# Mutating a nanobody against an Xcc1710-like protein

The target, an Xcc1710-like domain-containing protein from Betaproteobacteria: MKLHEQRVAHLNTVTGYGPGYIEINGARHAGNLIVVAAAVQSWAVAGFESLQRQDFDPVLSHEPEVVLLGTGLRHRLVHPALTASLARAGVALEAMDTRAACRTYNILVSDGRRVAGALLQEVAGS

The starting nanobody: QVQLQESGGGLVQPGGSLRLSCAASGSTDLIIGMGWYRQVPGKERELVATILRSGNTLFADSARGRFTISRGNAKNTVYLQMNNLKPEDTAVYYCWSITIGDFSERTWGQGTQVTVSS

Folding the sequences together gives this model.
């Protein structure tokens, strides 16, 4: 499924997803991802339950206004301490299931916001 | 599906204030963000403000410092408080929402007119 097509503008957008992958600008990516307008990167984290503040350092290096945390197949609640520590760094954290995060990312990036998707990929049997 | 109804528009003098409301109905449990766009006649719609499910807000530069966005207690109503209004704020203001689901596009309200004139 094609979400939208960007003209010559160099914006990364989510153009699809399925089991074990997210498609960015037509290219499939497996594994956890960091997505911003100008870059797609692997996100080296062990999983949702072990997330710590320092896991977001490569995300924050992009200086986002908001980080959309995709928590997998279902929305999972982030520890308040993590949210508070990011807020002290001036960064809003918005957690949702990963497919919702992809949709929200596309909307915000197309609105010209500095948004980062920190996307945990769903594997079968979560 | 979600239905959106705006209200609160009207005529106001420069320097005045208005509060716009957007009431959502239908599948409101699926809403993950709401906000406002505006359209000056003959121009494309432009972003004004966004409020996300957790309460985080984002503003266009033209609205920063003068406008605030909030949710009502039931969380199905979003408010745009507009202060220190200027003639260039004259536009039709559209509420919008995004929902959890497939790759469906944003849902739009029908718009409410704001006119700022001396």
């Amino acid at each position: 499924m094609k979400l939208h097509e960007q003209r010559v503008a160099h914006l990364n957008t989510v153009t699809g997803y399925g089991p074990g992958y997210i498609e960015i600008n037509g290219a499939r990516h497996a594994g956890n991802l960091i997505v911003v307008a100008a870059a797609v990167q692997s996100w080296a984290v062990a999983g949702f339950e072990s997330l710590q503040r320092q896991d977001f350092d490569p995300v924050l290096s992009h200086e986002p206004e908001v980080v959309l945390l995709g928590t997998g197949l279902r929305h999972r609640l982030v520890h308040p301490a993590l949210t508070a520590s990011l807020a002290r760094a001036g960064v809003a954290l918005e957690a949702m299931d990963t497919r919702a995060a992809c949709r929200t990312y596309n909307i915000l990036v197309s609105d010209g916001r500095r948004v980062a998707g920190a996307l945990l990929q769903e594997v079968a049997g979560s | 599906q979600v239905q959106l109804q705006e209200s609160g528009g009207g005529l106001v003098q420069p320097g005045g204030s208005l509060r716009l409301s957007c009431a959502a109905s239908g599948s409101t449990d699926l809403i993950i963000g709401m906000g406002w766009y505006r359209q000056v006649p003959g121009k494309e719609r432009e972003l004004v403000a966004t409020i996300l499910r957790s309460g985080n807000t984002l503003f266009a530069d033209s609205a920063r410092g003068r406008f605030t966005i909030s949710r009502g207690n039931a969380k199905n109503t979003v408010y745009l408080q507009m202060n220190n209004l200027k003639p260039e704020d004259t536009a039709v203001y559209y509420c919008w929402s995004i929902t959890i689901g497939d790759f469906s596009e944003r849902t739009w309200g029908q718009g409410t007119q704001v006119t700022v004139s001396s």

The site includes the target's helical stretch from Ala100 to Asp111, strand residues around Tyr17 and Glu94, and Arg113 in a loop. Numbering is sequential along each chain, with no antibody scheme. Every structure and outcome here is a computed prediction, untested by experiment. Mutations are always in the binder, and each round modifies the baseline, the best design so far.

## Round 1: L52Y + F59Q + G101A

Going by the prediction, would I regret ordering L52Y + F59Q + G101A? Probably; modelled binding gets far worse.

In the baseline's CDR2, Leu52 rests against target Glu94 and the Phe59 backbone hydrogen-bonds to target Arg113, while Gly101 in CDR3 grazes target Arg103. The variant cannot be placed reliably. Tyrosine may crowd Glu94, but no mutation is isolated.

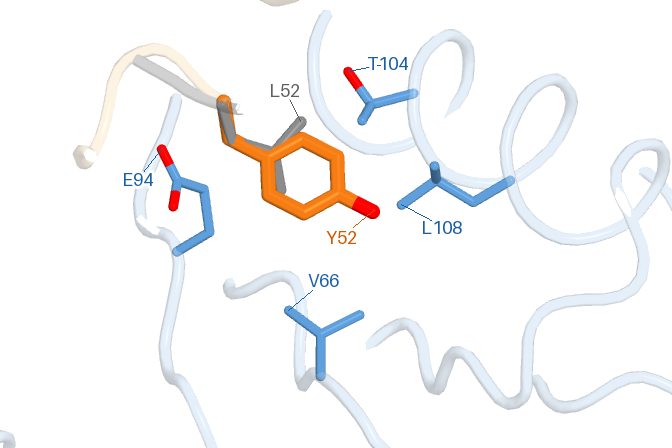
L52Y overlaid on the baseline pose near target Glu94 and Leu108, with the old side chain gray, the new one orange and target residues blue. In every panel, a dashed line is a polar contact in that particular model; the text follows the consensus of the predictions, so the two can differ.

## Round 2: L52I + I98F + T99P

Would you expect L52I + I98F + T99P to loosen the binder's hold? Yes, the predicted hold loosens greatly.

No dependable pose emerges. Binder Ile98 normally sits against target Thr104 and Ile107, and the backbone of binder Thr99 bonds to target Arg103. A bulky phenylalanine beside a rigid proline could distort this part of CDR3.

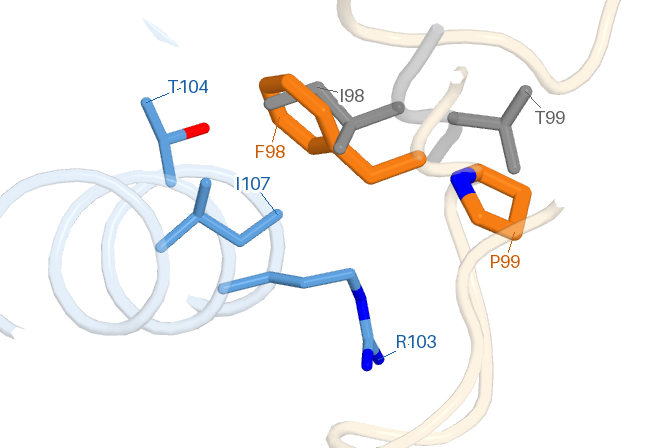
I98F and T99P with target Arg103, Thr104 and Ile107.

## Round 3: I100L + F103L + R106K

Is I100L + F103L + R106K predicted to be a stronger binder than the baseline, or a weaker one? A weaker one.

In the baseline's CDR3, Ile100 and Phe103 touch the target only lightly, whereas Arg106 lies on target Ile107 and forms a salt bridge with Asp111. That makes R106K a suspect, though the variant's position is too uncertain to tell.

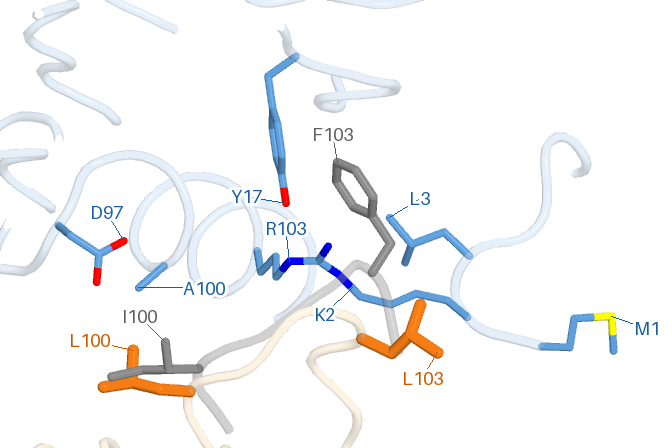
F103L and I100L with target Tyr17, Asp97, Ala100 and Arg103.

## Round 4: R106K

Assume R106K alone is introduced. Is binding predicted to drop? Yes, it is.

Lysine keeps both the packing on target Ile107 and the salt bridge to Asp111, so the contacts do not explain the loss. Arginine's flat guanidinium group may simply pair better with a carboxylate.

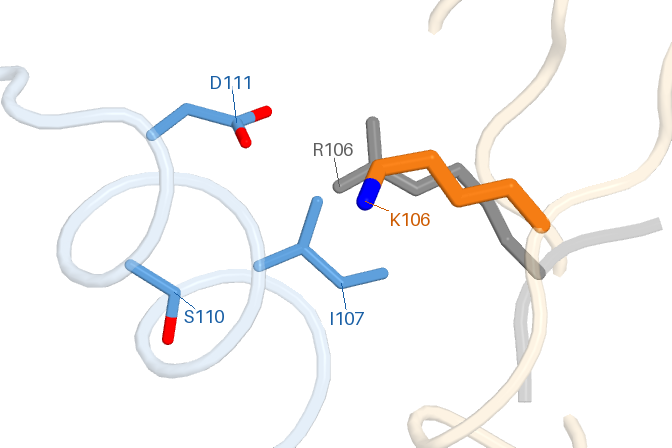
R106K with target Ile107, Ser110 and Asp111.

## Round 5: R53K + S104G + R106M

Is R53K + S104G + R106M an order the prediction would make me regret? Probably; computed binding is much poorer.

The binding position becomes unclear. Binder Arg53 bonds to target Glu94 through its backbone, which lysine could also do, and binder Ser104 is peripheral. Methionine, however, lacks the charge to pair with target Asp111, a plausible contributor.

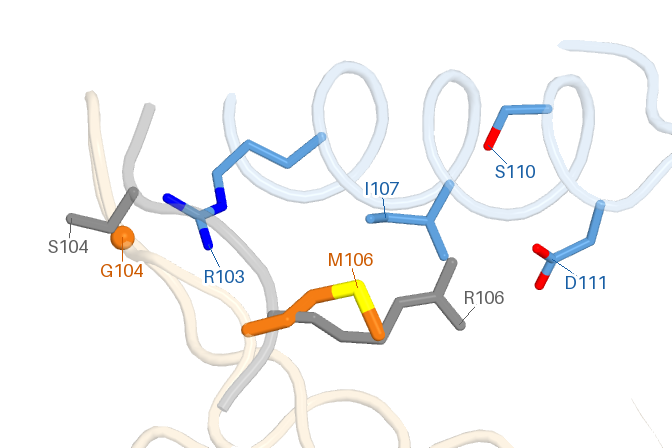
R106M and S104G overlaid on the baseline pose near target Arg103, Ile107 and Asp111.

## Round 6: S54D + T99V + D102N

Would you expect S54D + T99V + D102N to loosen the hold? Yes, by a wide margin in the prediction.

Binder Ser54 hydrogen-bonds to target Glu94 through both backbone and side chain, and aspartate there would likely repel it. The other two mutations lie near target Arg103. With no trustworthy pose, their share is unknown.

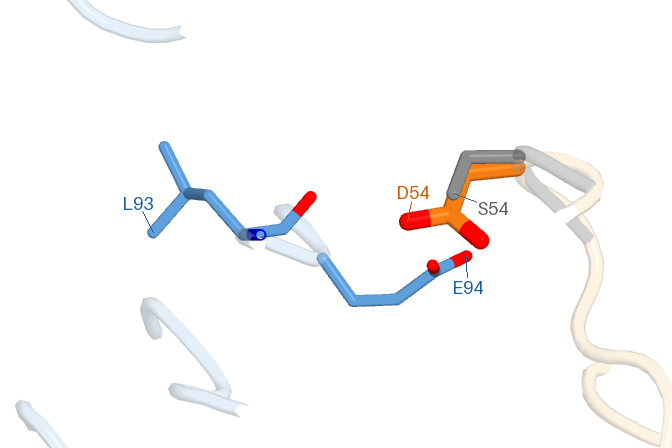
S54D overlaid on the baseline pose beside target Leu93 and Glu94.

## Round 7: L58Y + F103L + E105I

Which better describes L58Y + F103L + E105I: a stronger predicted binder, or a weaker one? Neither; it comes out about level.

Binder residue 58 trades target Val66 and Leu108 for Arg113, while the new Leu103 and Ile105 make only glancing contact. The pose shifts: binder Arg53 swaps its backbone bond to target Glu94 for a salt bridge, and binder Asn56 loses its bonds to target Leu93 and Glu94. Gains and losses seem to cancel, and the baseline stays.

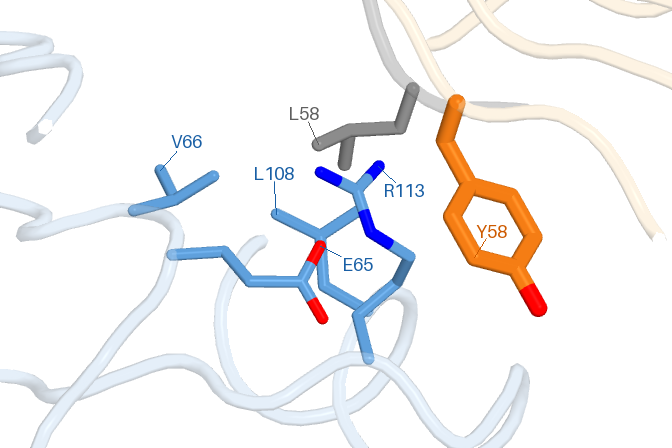
L58Y with target Glu65, Val66, Leu108 and Arg113.

## Round 8: L52I + R53G + S54R

Suppose L52I + R53G + S54R is introduced. Is binding predicted to drop? Yes, it falls.

Binder Ile52 and Gly53 only brush target Glu94, and Arg54 keeps the backbone bond to it without forming a salt bridge. Binder Asn56 also loses its bond to the target's Leu93 backbone. CDR2 appears to sit less snugly on the strand.

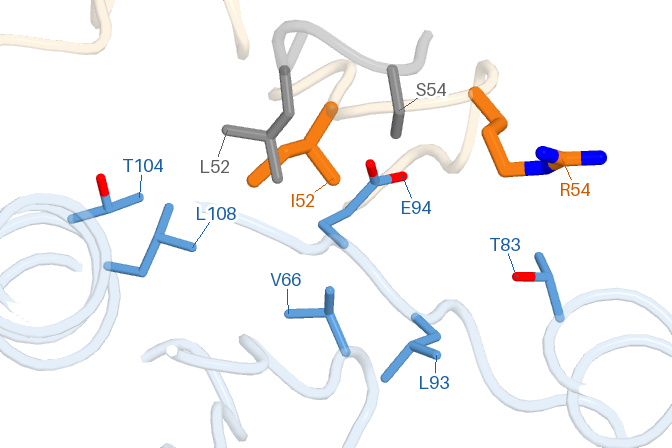
L52I and S54R with target Leu93, Glu94 and Leu108.

## Round 9: N56S + S104N + R106K

Would I regret ordering N56S + S104N + R106K, as modelled? Probably; predicted binding is far weaker.

No pose is convincing. Binder Asn56 normally lies on target Ala92 and hydrogen-bonds to Glu94 and the Leu93 backbone; serine may be too short to do both. R106K costs less by itself, suggesting that the other mutations add to the damage.

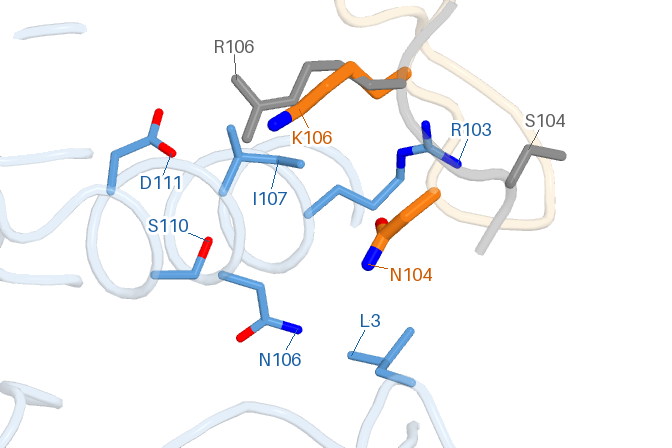
S104N and R106K overlaid on the baseline pose near target Arg103, Ile107 and Asp111.

## Round 10: R53P + S54D + N56F

Would you expect R53P + S54D + N56F to loosen the hold? Yes, the modelled hold slackens sharply.

All three original residues hydrogen-bond to target Glu94. Proline has no backbone NH, aspartate brings a like charge, and phenylalanine has no polar side-chain group. Any of these could explain why the variant finds no settled position.

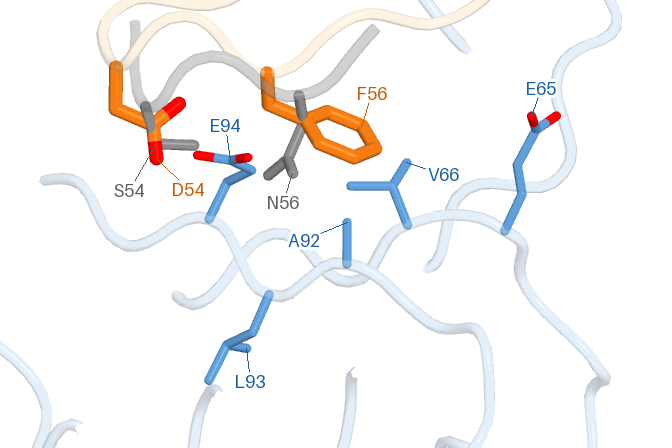
N56F and S54D with target Ala92, Leu93 and Glu94.

## Round 11: I98V + F103H + R106S

Is I98V + F103H + R106S a stronger or a weaker binder in the prediction? A much weaker one.

Its placement is unresolved. Valine offers less surface to target Thr104 and Ile107, and serine cannot replace the salt bridge to target Asp111, so CDR3 may lose its footing on the helix.

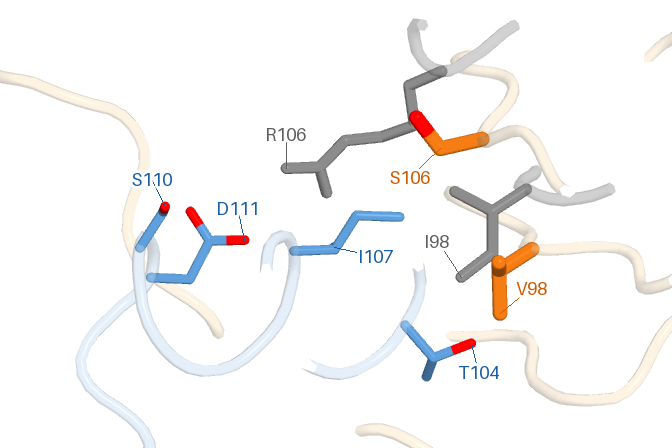
I98V and R106S with target Thr104, Ile107 and Asp111.

## Round 12: I32L + I98H + D102T

Assume I32L + I98H + D102T is introduced. Is binding predicted to drop? No, it is predicted to rise greatly, and this becomes the baseline.

Leu32 in CDR1 stays against target Ala100. Binder His98 keeps the packing on target Thr104 and Ile107 and adds a hydrogen bond to Thr104. The backbones of binder Thr102 and Ile100 now bond to target Arg103, and binder Leu58 reaches target Arg113. CDR3 seems better seated, though credit belongs to the set.

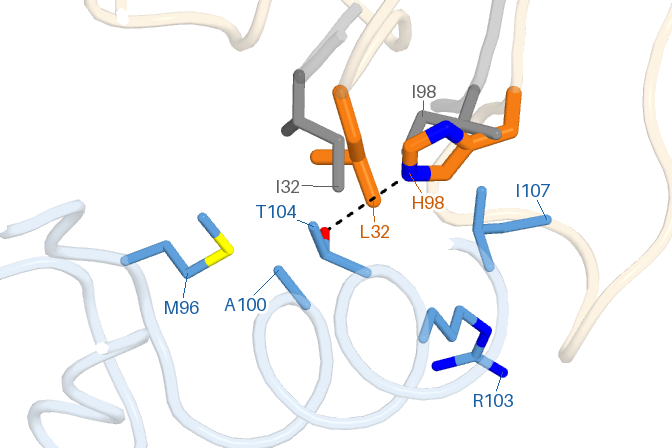
I98H and I32L with target Ala100, Arg103, Thr104 and Ile107.

## Round 13: S54G + I100E + F103L

Would the prediction have me regret ordering S54G + I100E + F103L? No, computed binding improves, and all three carry forward.

Binder Gly54 keeps only the backbone bond to target Glu94, and binder Arg53 loses its own. Binder Glu100 still bonds through its backbone to target Arg103, despite nearing the like-charged Asp97. Binder Phe103 lies along target Val14 to Tyr17 in this baseline; leucine keeps Thr15 and Tyr17 and gains a backbone bond to target Asn106. That bond may help offset the losses.

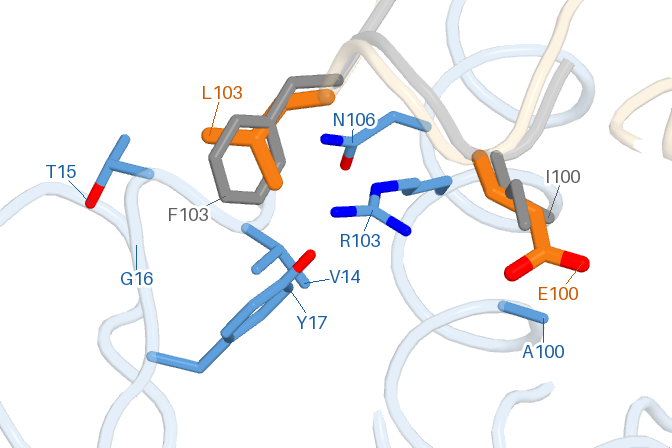
F103L and I100E with target Thr15, Tyr17, Arg103 and Asn106.

## Round 14: E100Q + T102G + R106K

Would you expect E100Q + T102G + R106K to loosen the hold? Yes, it is predicted to loosen, so the baseline stands.

Glutamine removes the like charge near target Asp97, and the backbone bond to target Arg103 passes from binder residue 102 to Gly101. Lysine keeps the salt bridge, but binder Leu47 leaves target Asp111 and binder His98 leaves target Arg103. The drop is consistent with R106K's effect alone.

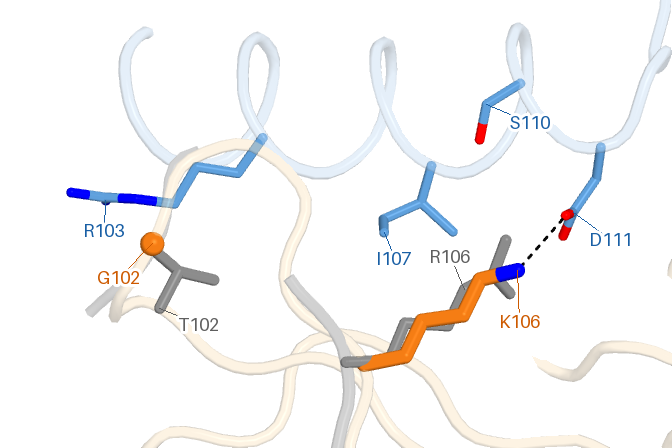
R106K and T102G with target Arg103, Ile107 and Asp111.

## Round 15: G101E

Is G101E predicted to be a stronger binder than the baseline, or a weaker one? A stronger one, and it is kept.

Binder residue 101 only skims target Arg103 before and after, so contacts do not explain the gain. Glutamate might attract that arginine from a distance or restrain the loop.

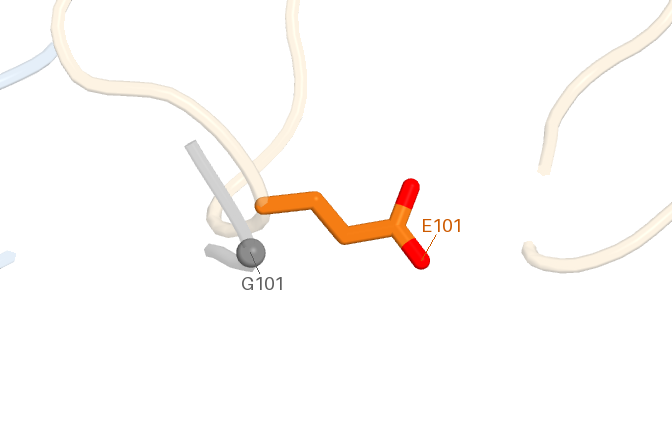
G101E, with no target residue close enough to draw.

## What this target wants

The best design carries I32L + S54G + I98H + I100E + G101E + D102T + F103L and is predicted to bind far better than the start: QVQLQESGGGLVQPGGSLRLSCAASGSTDLILGMGWYRQVPGKERELVATILRGGNTLFADSARGRFTISRGNAKNTVYLQMNNLKPEDTAVYYCWSHTEETLSERTWGQGTQVTVSS

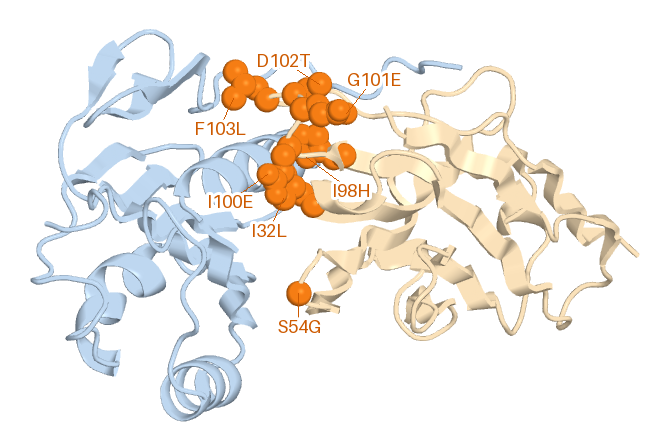
The final complex, with the target pale blue, the binder pale orange and mutated side chains as orange spheres.

On the target's helix, the predictions favor binder Arg106 paired with Asp111, supported by framework Tyr37 and Leu47. Binder Trp96 and His98 cover target Ile107, although the His98 bond to target Thr104 does not persist in the final model. Target Arg103 takes backbone bonds from binder residues 100 and 102, and glutamate is favored at binder position 101. Leucines suit binder position 32, on target Ala100, and 103, on target Thr15.

Along the strand, the favored CDR2 has Leu52 against target Glu94 and Leu108, a small uncharged residue at 54, and Asn56 bonding to target Leu93 and Glu94. Binder Leu58 and the Phe59 backbone engage target Arg113.

The predictions argue most directly against replacing binder Arg106, even with lysine. Aspartate at binder position 54, proline at 53 or 99, and replacing Leu52 or Asn56 also look unfavorable, though each is seen only in combination.